The target is an HTH gntR-type domain-containing protein from Pseudomonadota: MQPFSAKKMRLSDVAYHGLRTAIIKAELLPGSPIDEKECMERLSVGRTPLREALQRLAQEDLLLAVPQRGYFVSSTSATDFFQLQEFRLQAEVWAARLAATRISDAQLDRLAALIEEARAGVEAKRMEIEWHLGIDEEMHKLIAEASGNTYLAQALTRLYALSVRSLYVSRMPVALLFEDLKDMVVIHEALASRDPDKAEAAMQAHLSVSATNLIRPVEPARHARVETRK

The starting design is an 85-residue minibinder: SMDNILLVIEGLEEWAENLRAELPNPAVDRFLADVQAEKARVEQVFADGEPGDPEIVEEHRRNLQALRRGYFQLAPLRMAVVMAR

A model of the two together, with the target as the first chain:
């Protein structure tokens, strides 16, 4: 989000943020190998800070460390998308319920300010998807923090990154995010009322368009030689 | 606003046309037809001079939510096409 100068940040932080952004925006495609030499050149970092960044990203499930073969961008499948959305829905709804009883007045004011920023961007018809997703991310992060459960908040950070990557991979039209403004208003009202049932309903409505009951195709087995030509 | 609704519909139309070109699929065809039908209805609202009517805006916002759900139901197909490359 906020860039730092290299002098103010450790080189591993520079590499981490640069790679994380490229992974989430699908500039490094799911399943592709990480070319460490190319990364060192592009990011102007040495091997040690790069490997620290790669390890952090693997801990966040954005990379897969494969012994003796290096790092790969974590893959995504149609089944992974549905399972991710199933879990995210339950976790975000629970965070909203907890936040309804735990959110501070200062946090409510921060959410109101985000809504006004979002309103201004929609009225100006901003078409930068990164800008709109940044607003959405701040809302979800604020609610996760307001839940008062740090394990839940940490899990939601990882789930959110993967969800946003899915939006980039599917090339979501940016104007769809204009409709999030109404959802944000309802969520804020529900949290301000301090009613956990209203907060749950508001968050579920916000996420339900992305939750689907589609019958999944049969998953290919992960290198299990199971998939025949049927 | 109705202008914003039209922007979303136009984005969905382009998205669906691109997906159809990459993956012939009856579900994509049906979604594109639904998007185009709603686009025509929204364009008629402008032609009738009623784009500011709150009841009409809310009616078309509800229609847009159905199209949003359709997008999310089809998004995994787009992801699968990208992953197959």

Two binder helices cover the site. Helix 1 lies against target K125 and the stretch from S170 to L176. Helix 3 runs from the target's acidic E179, D180 and D183, past V209 and S170, to a hydrophobic patch formed by A78, F81 and F82.

All structures and binding effects here are computed, not measured. Each step edits the parent sequence, meaning the best binder so far, and is compared with it.

## Step 1: L7→E and R78→L

Binder L7 rests against target K125, while binder R78 touches target S170 near the like charge of R171. Replacing both is predicted to diminish binding. The binder shifts, E7 only grazes target A175, and L78 still touches S170. Losing the leucine contact may outweigh any relief of repulsion, though the two effects cannot be separated.

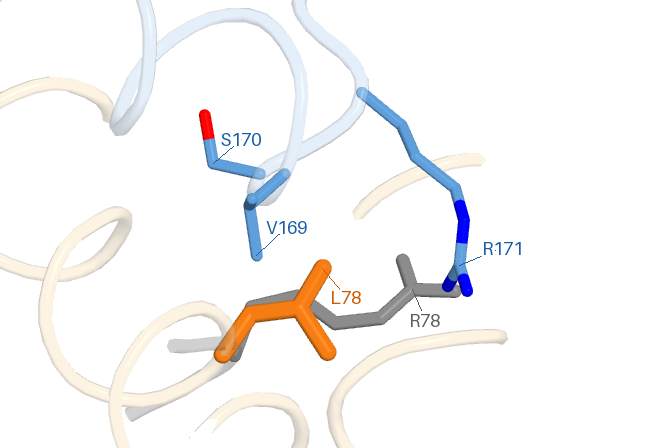
Binder R78→L beside target V169, S170 and R171, with the old side chain gray, the new one orange and target residues blue. Here and below, any dashes link polar atoms that lie close in one sampled model; only those that persist from model to model count as bonds in the text.

## Step 2: V8→W, W15→A and R78→H

Binder V8 sits on target A175 and L176. Binder W15 covers target R171 and P173 and hydrogen-bonds to the backbone of S170, a residue that binder R78 also touches. The predicted loss is large, and the binder cannot be placed reliably. Crowding at position 8 and removal of the W15 ring are both plausible causes.

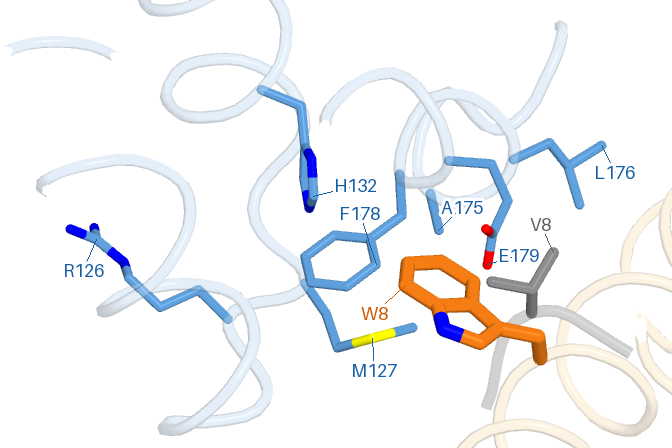
Binder V8→W with target residues including M127, A175, L176 and F178.

## Step 3: V8→A and L12→I

Binder V8 and L12 both contact target L176, with V8 also reaching A175. The variant outperforms in silico and becomes the parent sequence. Both new residues keep those partners, while binder F72 gains target L167 and binder R61 settles against target E179. A small adjustment under helix 1 may let helix 3 seat better.

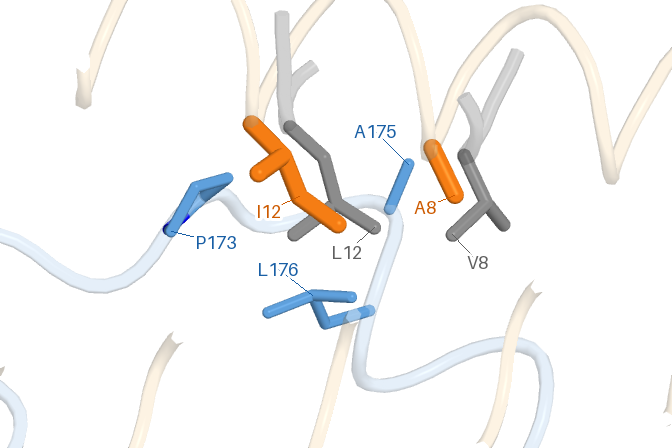
Binder V8→A and L12→I beside target P173, A175 and L176.

## Step 4: F72→S

The ring of binder F72 lies among target L167, M172, V209 and S210. With serine there, the modelled interface deteriorates. S72 finds no lasting partner, the binder moves, and its P76 loses target A78. A small polar side chain probably leaves this largely hydrophobic surface uncovered.

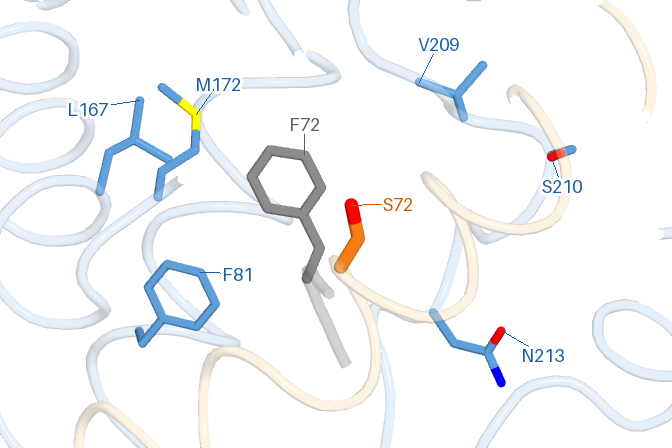
Binder F72→S among target L167, M172, V209 and S210.

## Step 5: L74→T

Binder L74 leans on target V218. Threonine brings a large predicted loss. T74 has no stable contact, binder R61 loses its salt bridge to target E179, and binder P76 leaves target A78. Threonine is shorter and less suited to helices than leucine, so it may unsettle helix 3 beyond the edited position.

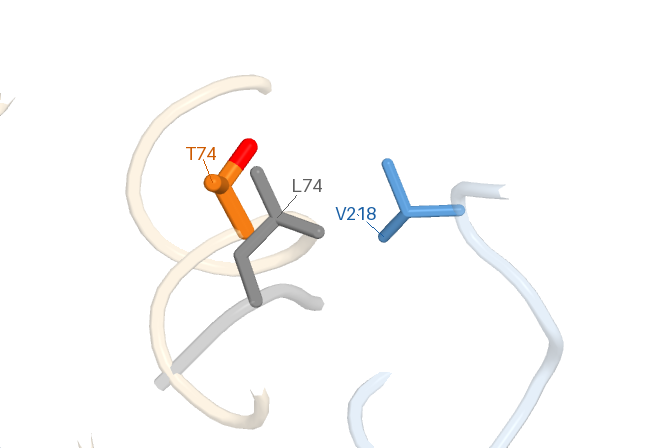
Binder L74→T beside target V218.

## Step 6: I12→W and R68→Y

Binder I12 and R68 both touch target L176, and R68 forms a salt bridge with target D180. The pair of edits underperforms badly in silico, yielding no dependable bound arrangement. Tyrosine cannot replace the charge, and two rings may crowd L176, but neither edit can be singled out.

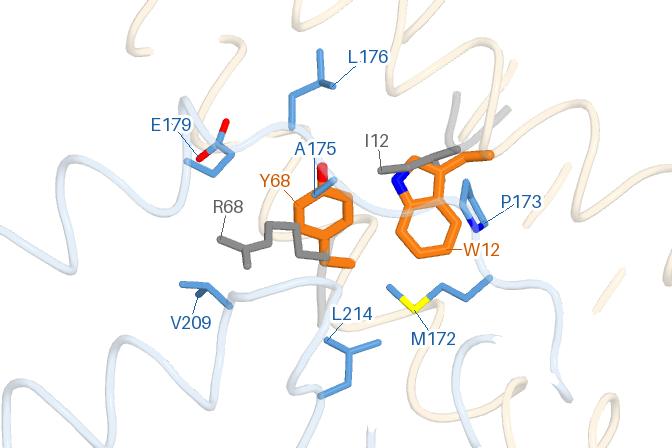
Binder I12→W and R68→Y near target P173, L176, E179 and V209.

## Step 7: A8→M and R85→Y

Binder A8 fits against target A175 and L176, whereas the binder's terminal R85 has no consistent partner. These edits are predicted to diminish binding sharply. M8 extends to target F178 and E179, and Y85 stays free. However, helix 3 gives up contacts with target V209, L167 and A78, suggesting that the longer side chain props the binder out of position.

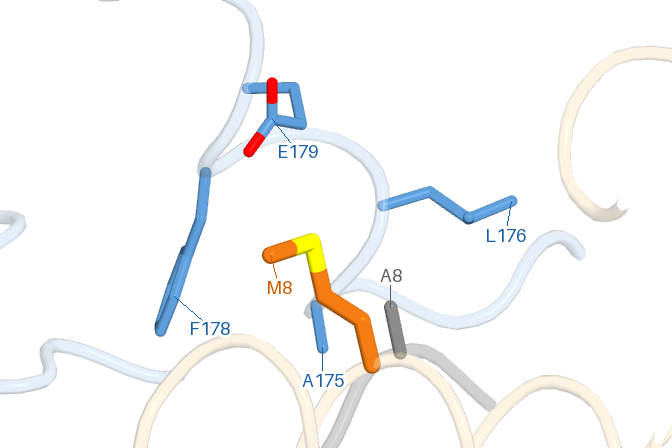
Binder A8→M beside target A175, L176, F178 and E179.

## Step 8: I12→V and L64→K

Binder I12 contacts target L176, and binder L64 lies along target E179. The result is a predicted loss. V12 retains its partner and K64 forms a salt bridge with E179, but binder R61 loses its own bridge to that residue. The lysine may merely trade one ion pair for another, while valine offers less hydrophobic surface.

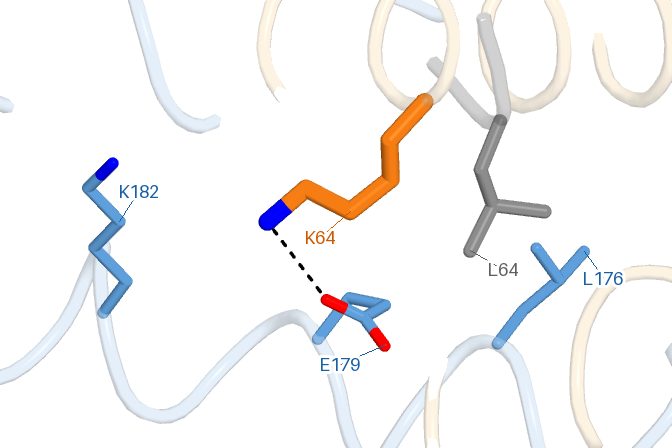
Binder L64→K near target L176, E179 and K182.

## Step 9: I12→L

Binder I12, resting on target L176, returns to the starting leucine. This is predicted to boost binding and is carried forward. L12 touches the same residue, so the benefit may come from leucine's shape or its stronger preference for helices. The parent sequence now differs from the start only by V8→A, which identifies alanine as the helpful edit in step 3.

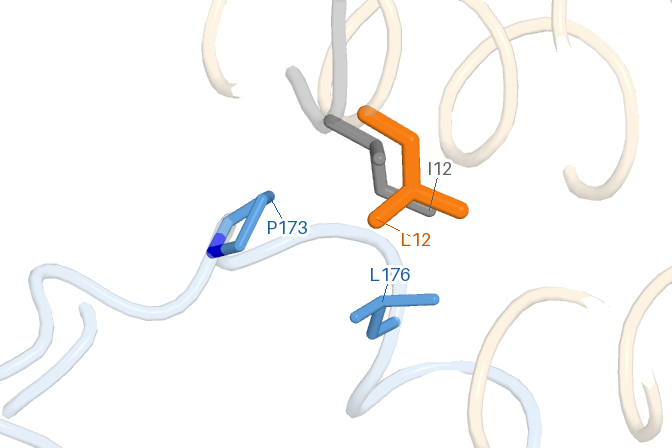
Binder I12→L beside target P173 and L176.

## Step 10: G11→F, A75→F and V82→Y

Binder G11 skims target P173, binder A75 lightly meets target F81 and S170, and binder V82 rests on target V169 and R171. With all three made aromatic, the modelled interface deteriorates severely.

F11 spreads over target M127 and P173 to A175, F75 reaches the patch around target F81, and Y82 hydrogen-bonds to the backbone of target A26. Meanwhile, binder L7 and A8 lose target K125 and L176, respectively. The added bulk seems to displace contacts worth more than the new ones.

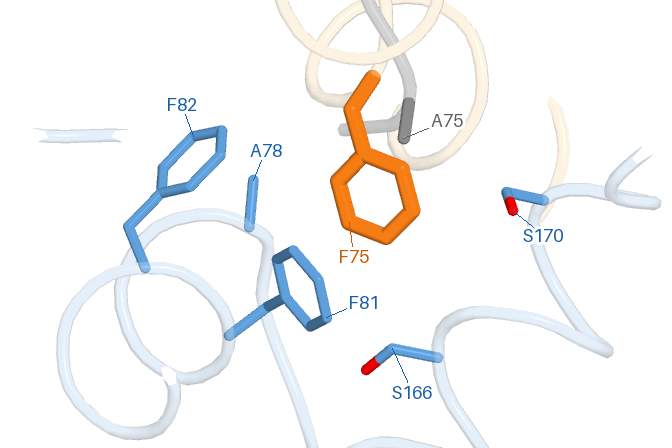
Binder A75→F among target A78, F81, F82, S166 and S170.

## Step 11: P76→W and M79→T

Binder P76 nestles against target A78, F81 and F82, and binder M79 spans target F81, S166, V169 and S170. A large predicted loss follows their replacement. The binder shifts, W76 meets target F81 and Q85, and T79 holds no partner. Tryptophan may be too large for the proline's place, and threonine too short for the methionine's.

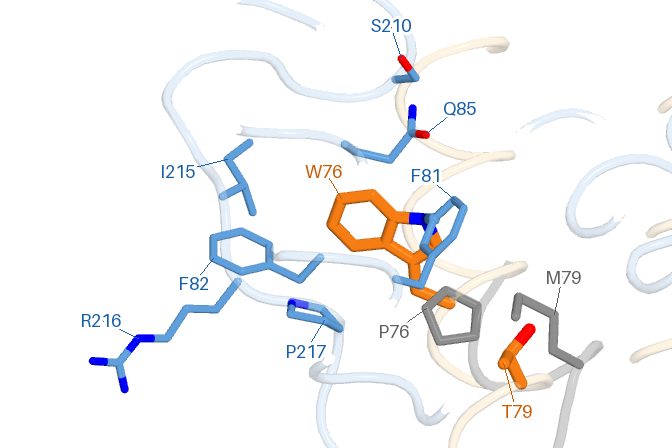
Binder P76→W and M79→T with target residues including F81, F82 and Q85.

## Step 12: N4→K

Binder N4 hydrogen-bonds to target K125 and touches F178. Lysine underperforms in silico. K4 lies against target V122 and F178 without that hydrogen bond, and binder A8 loses target L176. A new salt bridge from binder D3 to target K125 apparently does not compensate. Asparagine probably suits this spot because it can accept a hydrogen bond from K125, which a lysine side chain cannot.

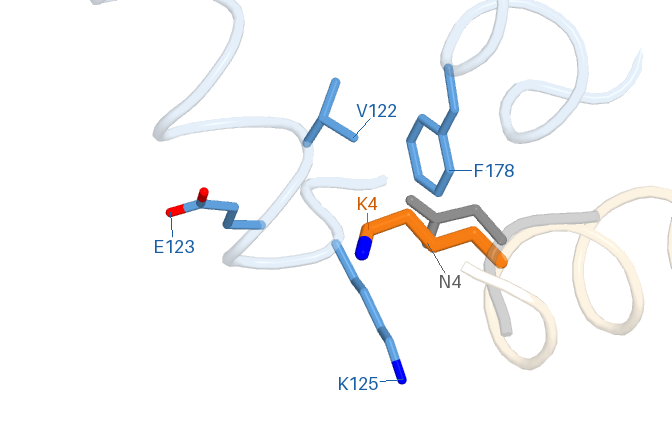
Binder N4→K near target V122, E123, K125 and F178.

## Step 13: D3→T, L12→V and R85→M

Binder D3 brushes target K125, binder L12 sits on target L176, and binder R85 is near the positive target R171. Together the edits are predicted to diminish binding greatly. T3 contacts K125, V12 keeps L176, and M85 is unengaged, so the contacts do not explain the drop. Valine at position 12 is a suspect, as in step 8, but is isolated in neither.

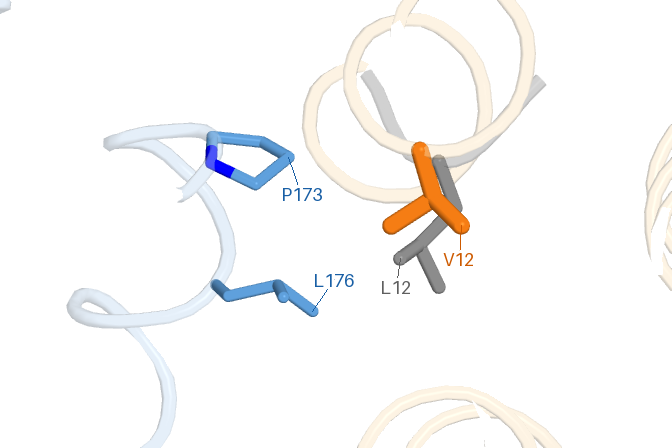
Binder L12→V beside target P173 and L176.

## Step 14: A8→F, G11→Y and L74→Y

Binder A8 touches target A175 and L176, binder G11 just reaches target P173, and binder L74 has no persistent contact in this parent sequence. The variant underperforms by a wide margin in silico, with no trustworthy placement on the target. Rings at positions 8 and 11 may block the close approach of helix 1, although Y74 could contribute.

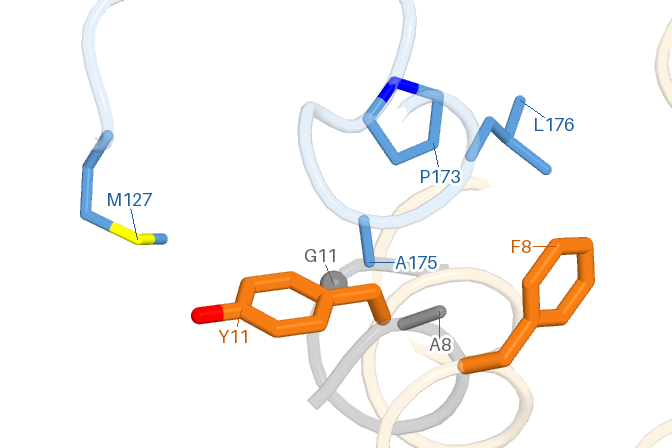
Binder A8→F and G11→Y near target M127, P173, A175 and L176.

## Step 15: A27→L

Binder A27, in helix 2, makes no lasting contact with the target. Leucine gives a predicted loss. L27 makes none either, leaving the result unexplained by contacts; an effect on the binder's own fold is possible.

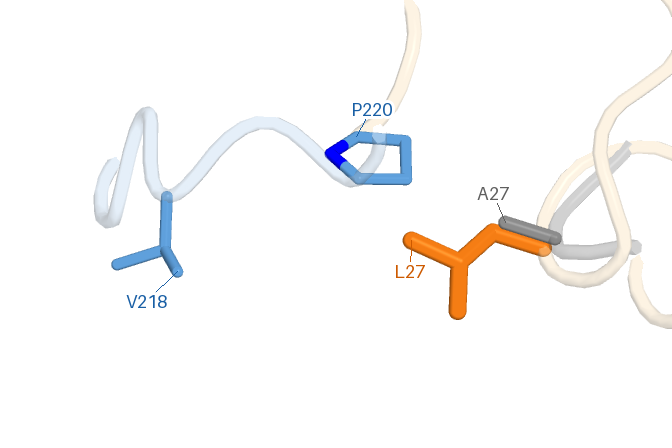
Binder A27→L with target V218 and P220.

## Step 16: L23→K

Binder L23 occupies a loop and has no regular target partner. With lysine, the modelled interface deteriorates. K23 is also unengaged, and binder R61 no longer lies against target E179. The cause is probably indirect, perhaps a loss of hydrophobic packing within the binder.

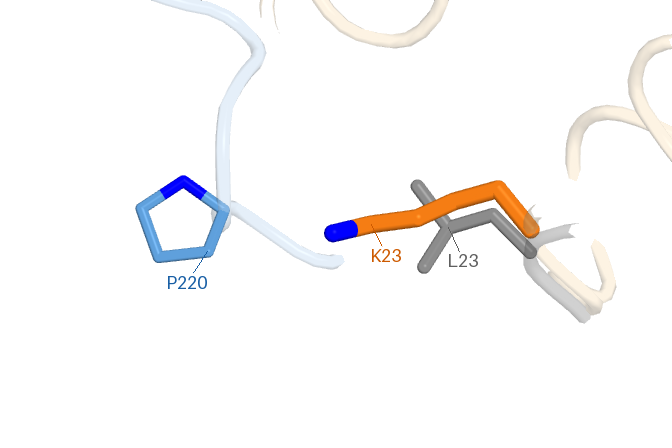
Binder L23→K with target P220.

## Step 17: L7→M and P76→N

Binder L7 touches target K125, and binder P76 sits on target A78, F81 and F82. The predicted loss is large. M7 adds target M127 and F178, but N76 only skims its patch. The binder shifts, and its M79 and M83 lose target S170 and T76, respectively. A polar amide likely fits this hydrophobic surface poorly, though M7 may share responsibility.

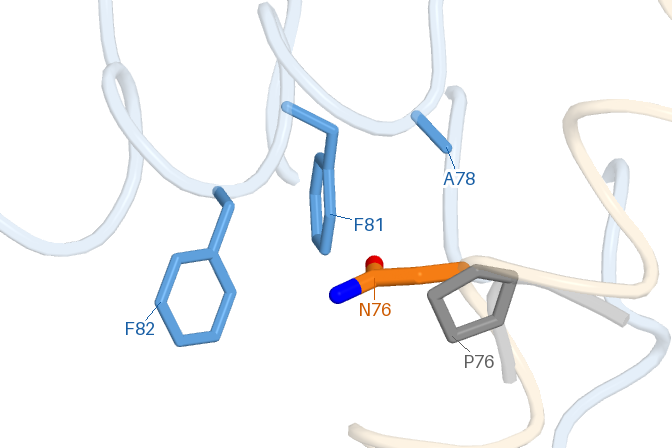
Binder P76→N beside target A78, F81 and F82.

## Step 18: A27→D, R68→K and R78→Q

Binder A27 lacks a target partner. Binder R68 touches target L176 and V209 and pairs with D180, while binder R78 rests on target S170 near R171. The modelled interface improves, and all three edits are kept.

K68 preserves the arginine's contacts and adds a hydrogen bond to the backbone of target L176. Q78 keeps target S170 without placing a positive charge beside R171, and D27 remains off the interface. The added bond and reduced repulsion are both plausible reasons, but no edit is tested alone.

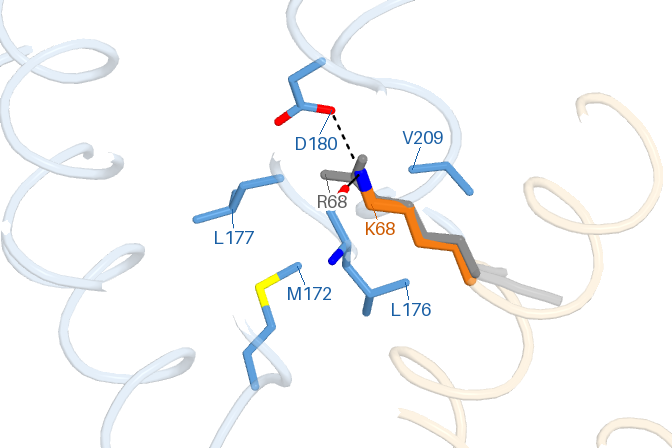
Binder R68→K among target M172, L176, D180 and V209.

## The resulting design

The step 18 variant is the best overall and far outperforms the start in silico. It carries V8→A, A27→D, R68→K and R78→Q: SMDNILLAIEGLEEWAENLRAELPNPDVDRFLADVQAEKARVEQVFADGEPGDPEIVEEHRRNLQALKRGYFQLAPLQMAVVMAR

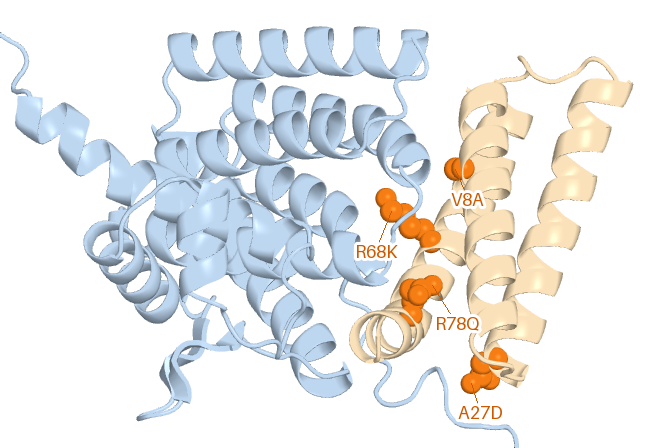
The whole final complex, with the target pale blue, the binder pale orange and side chains that differ from the start as orange spheres.

## What this target wants

On binder helix 1, the predictions favor a close fit against target A175 and L176. Alanine is preferred to valine at position 8, leucine to isoleucine at 12, and hydrogen-bonding asparagine to lysine at 4. Binder L7, G11 and W15 are reasonable to retain, although they are changed only alongside other residues.

On helix 3, the predictions favor a large hydrophobic side chain at 72, facing target L167 and V209, and leucine over threonine at 74. Combined edits also support compact P76 and long, nonpolar M79 against the patch around target F81. Binder Y71 hydrogen-bonds to target S170 and the M172 backbone, but its importance is untested. The favored charge pattern is lysine at binder 68, paired with target D180, and neutral glutamine at binder 78, near target R171. That evidence comes as a package with binder D27.

The predictions argue against bulky residues at binder positions 8, 11 and 75, with the caution that all come in combinations, and against small polar replacements at 72, 76 and 79. Positions off the interface also need care, as L23→K and A27→L show. Extra contacts at an edited residue are a poor guide to predicted binding here, since they often come with lost contacts elsewhere along the two helices.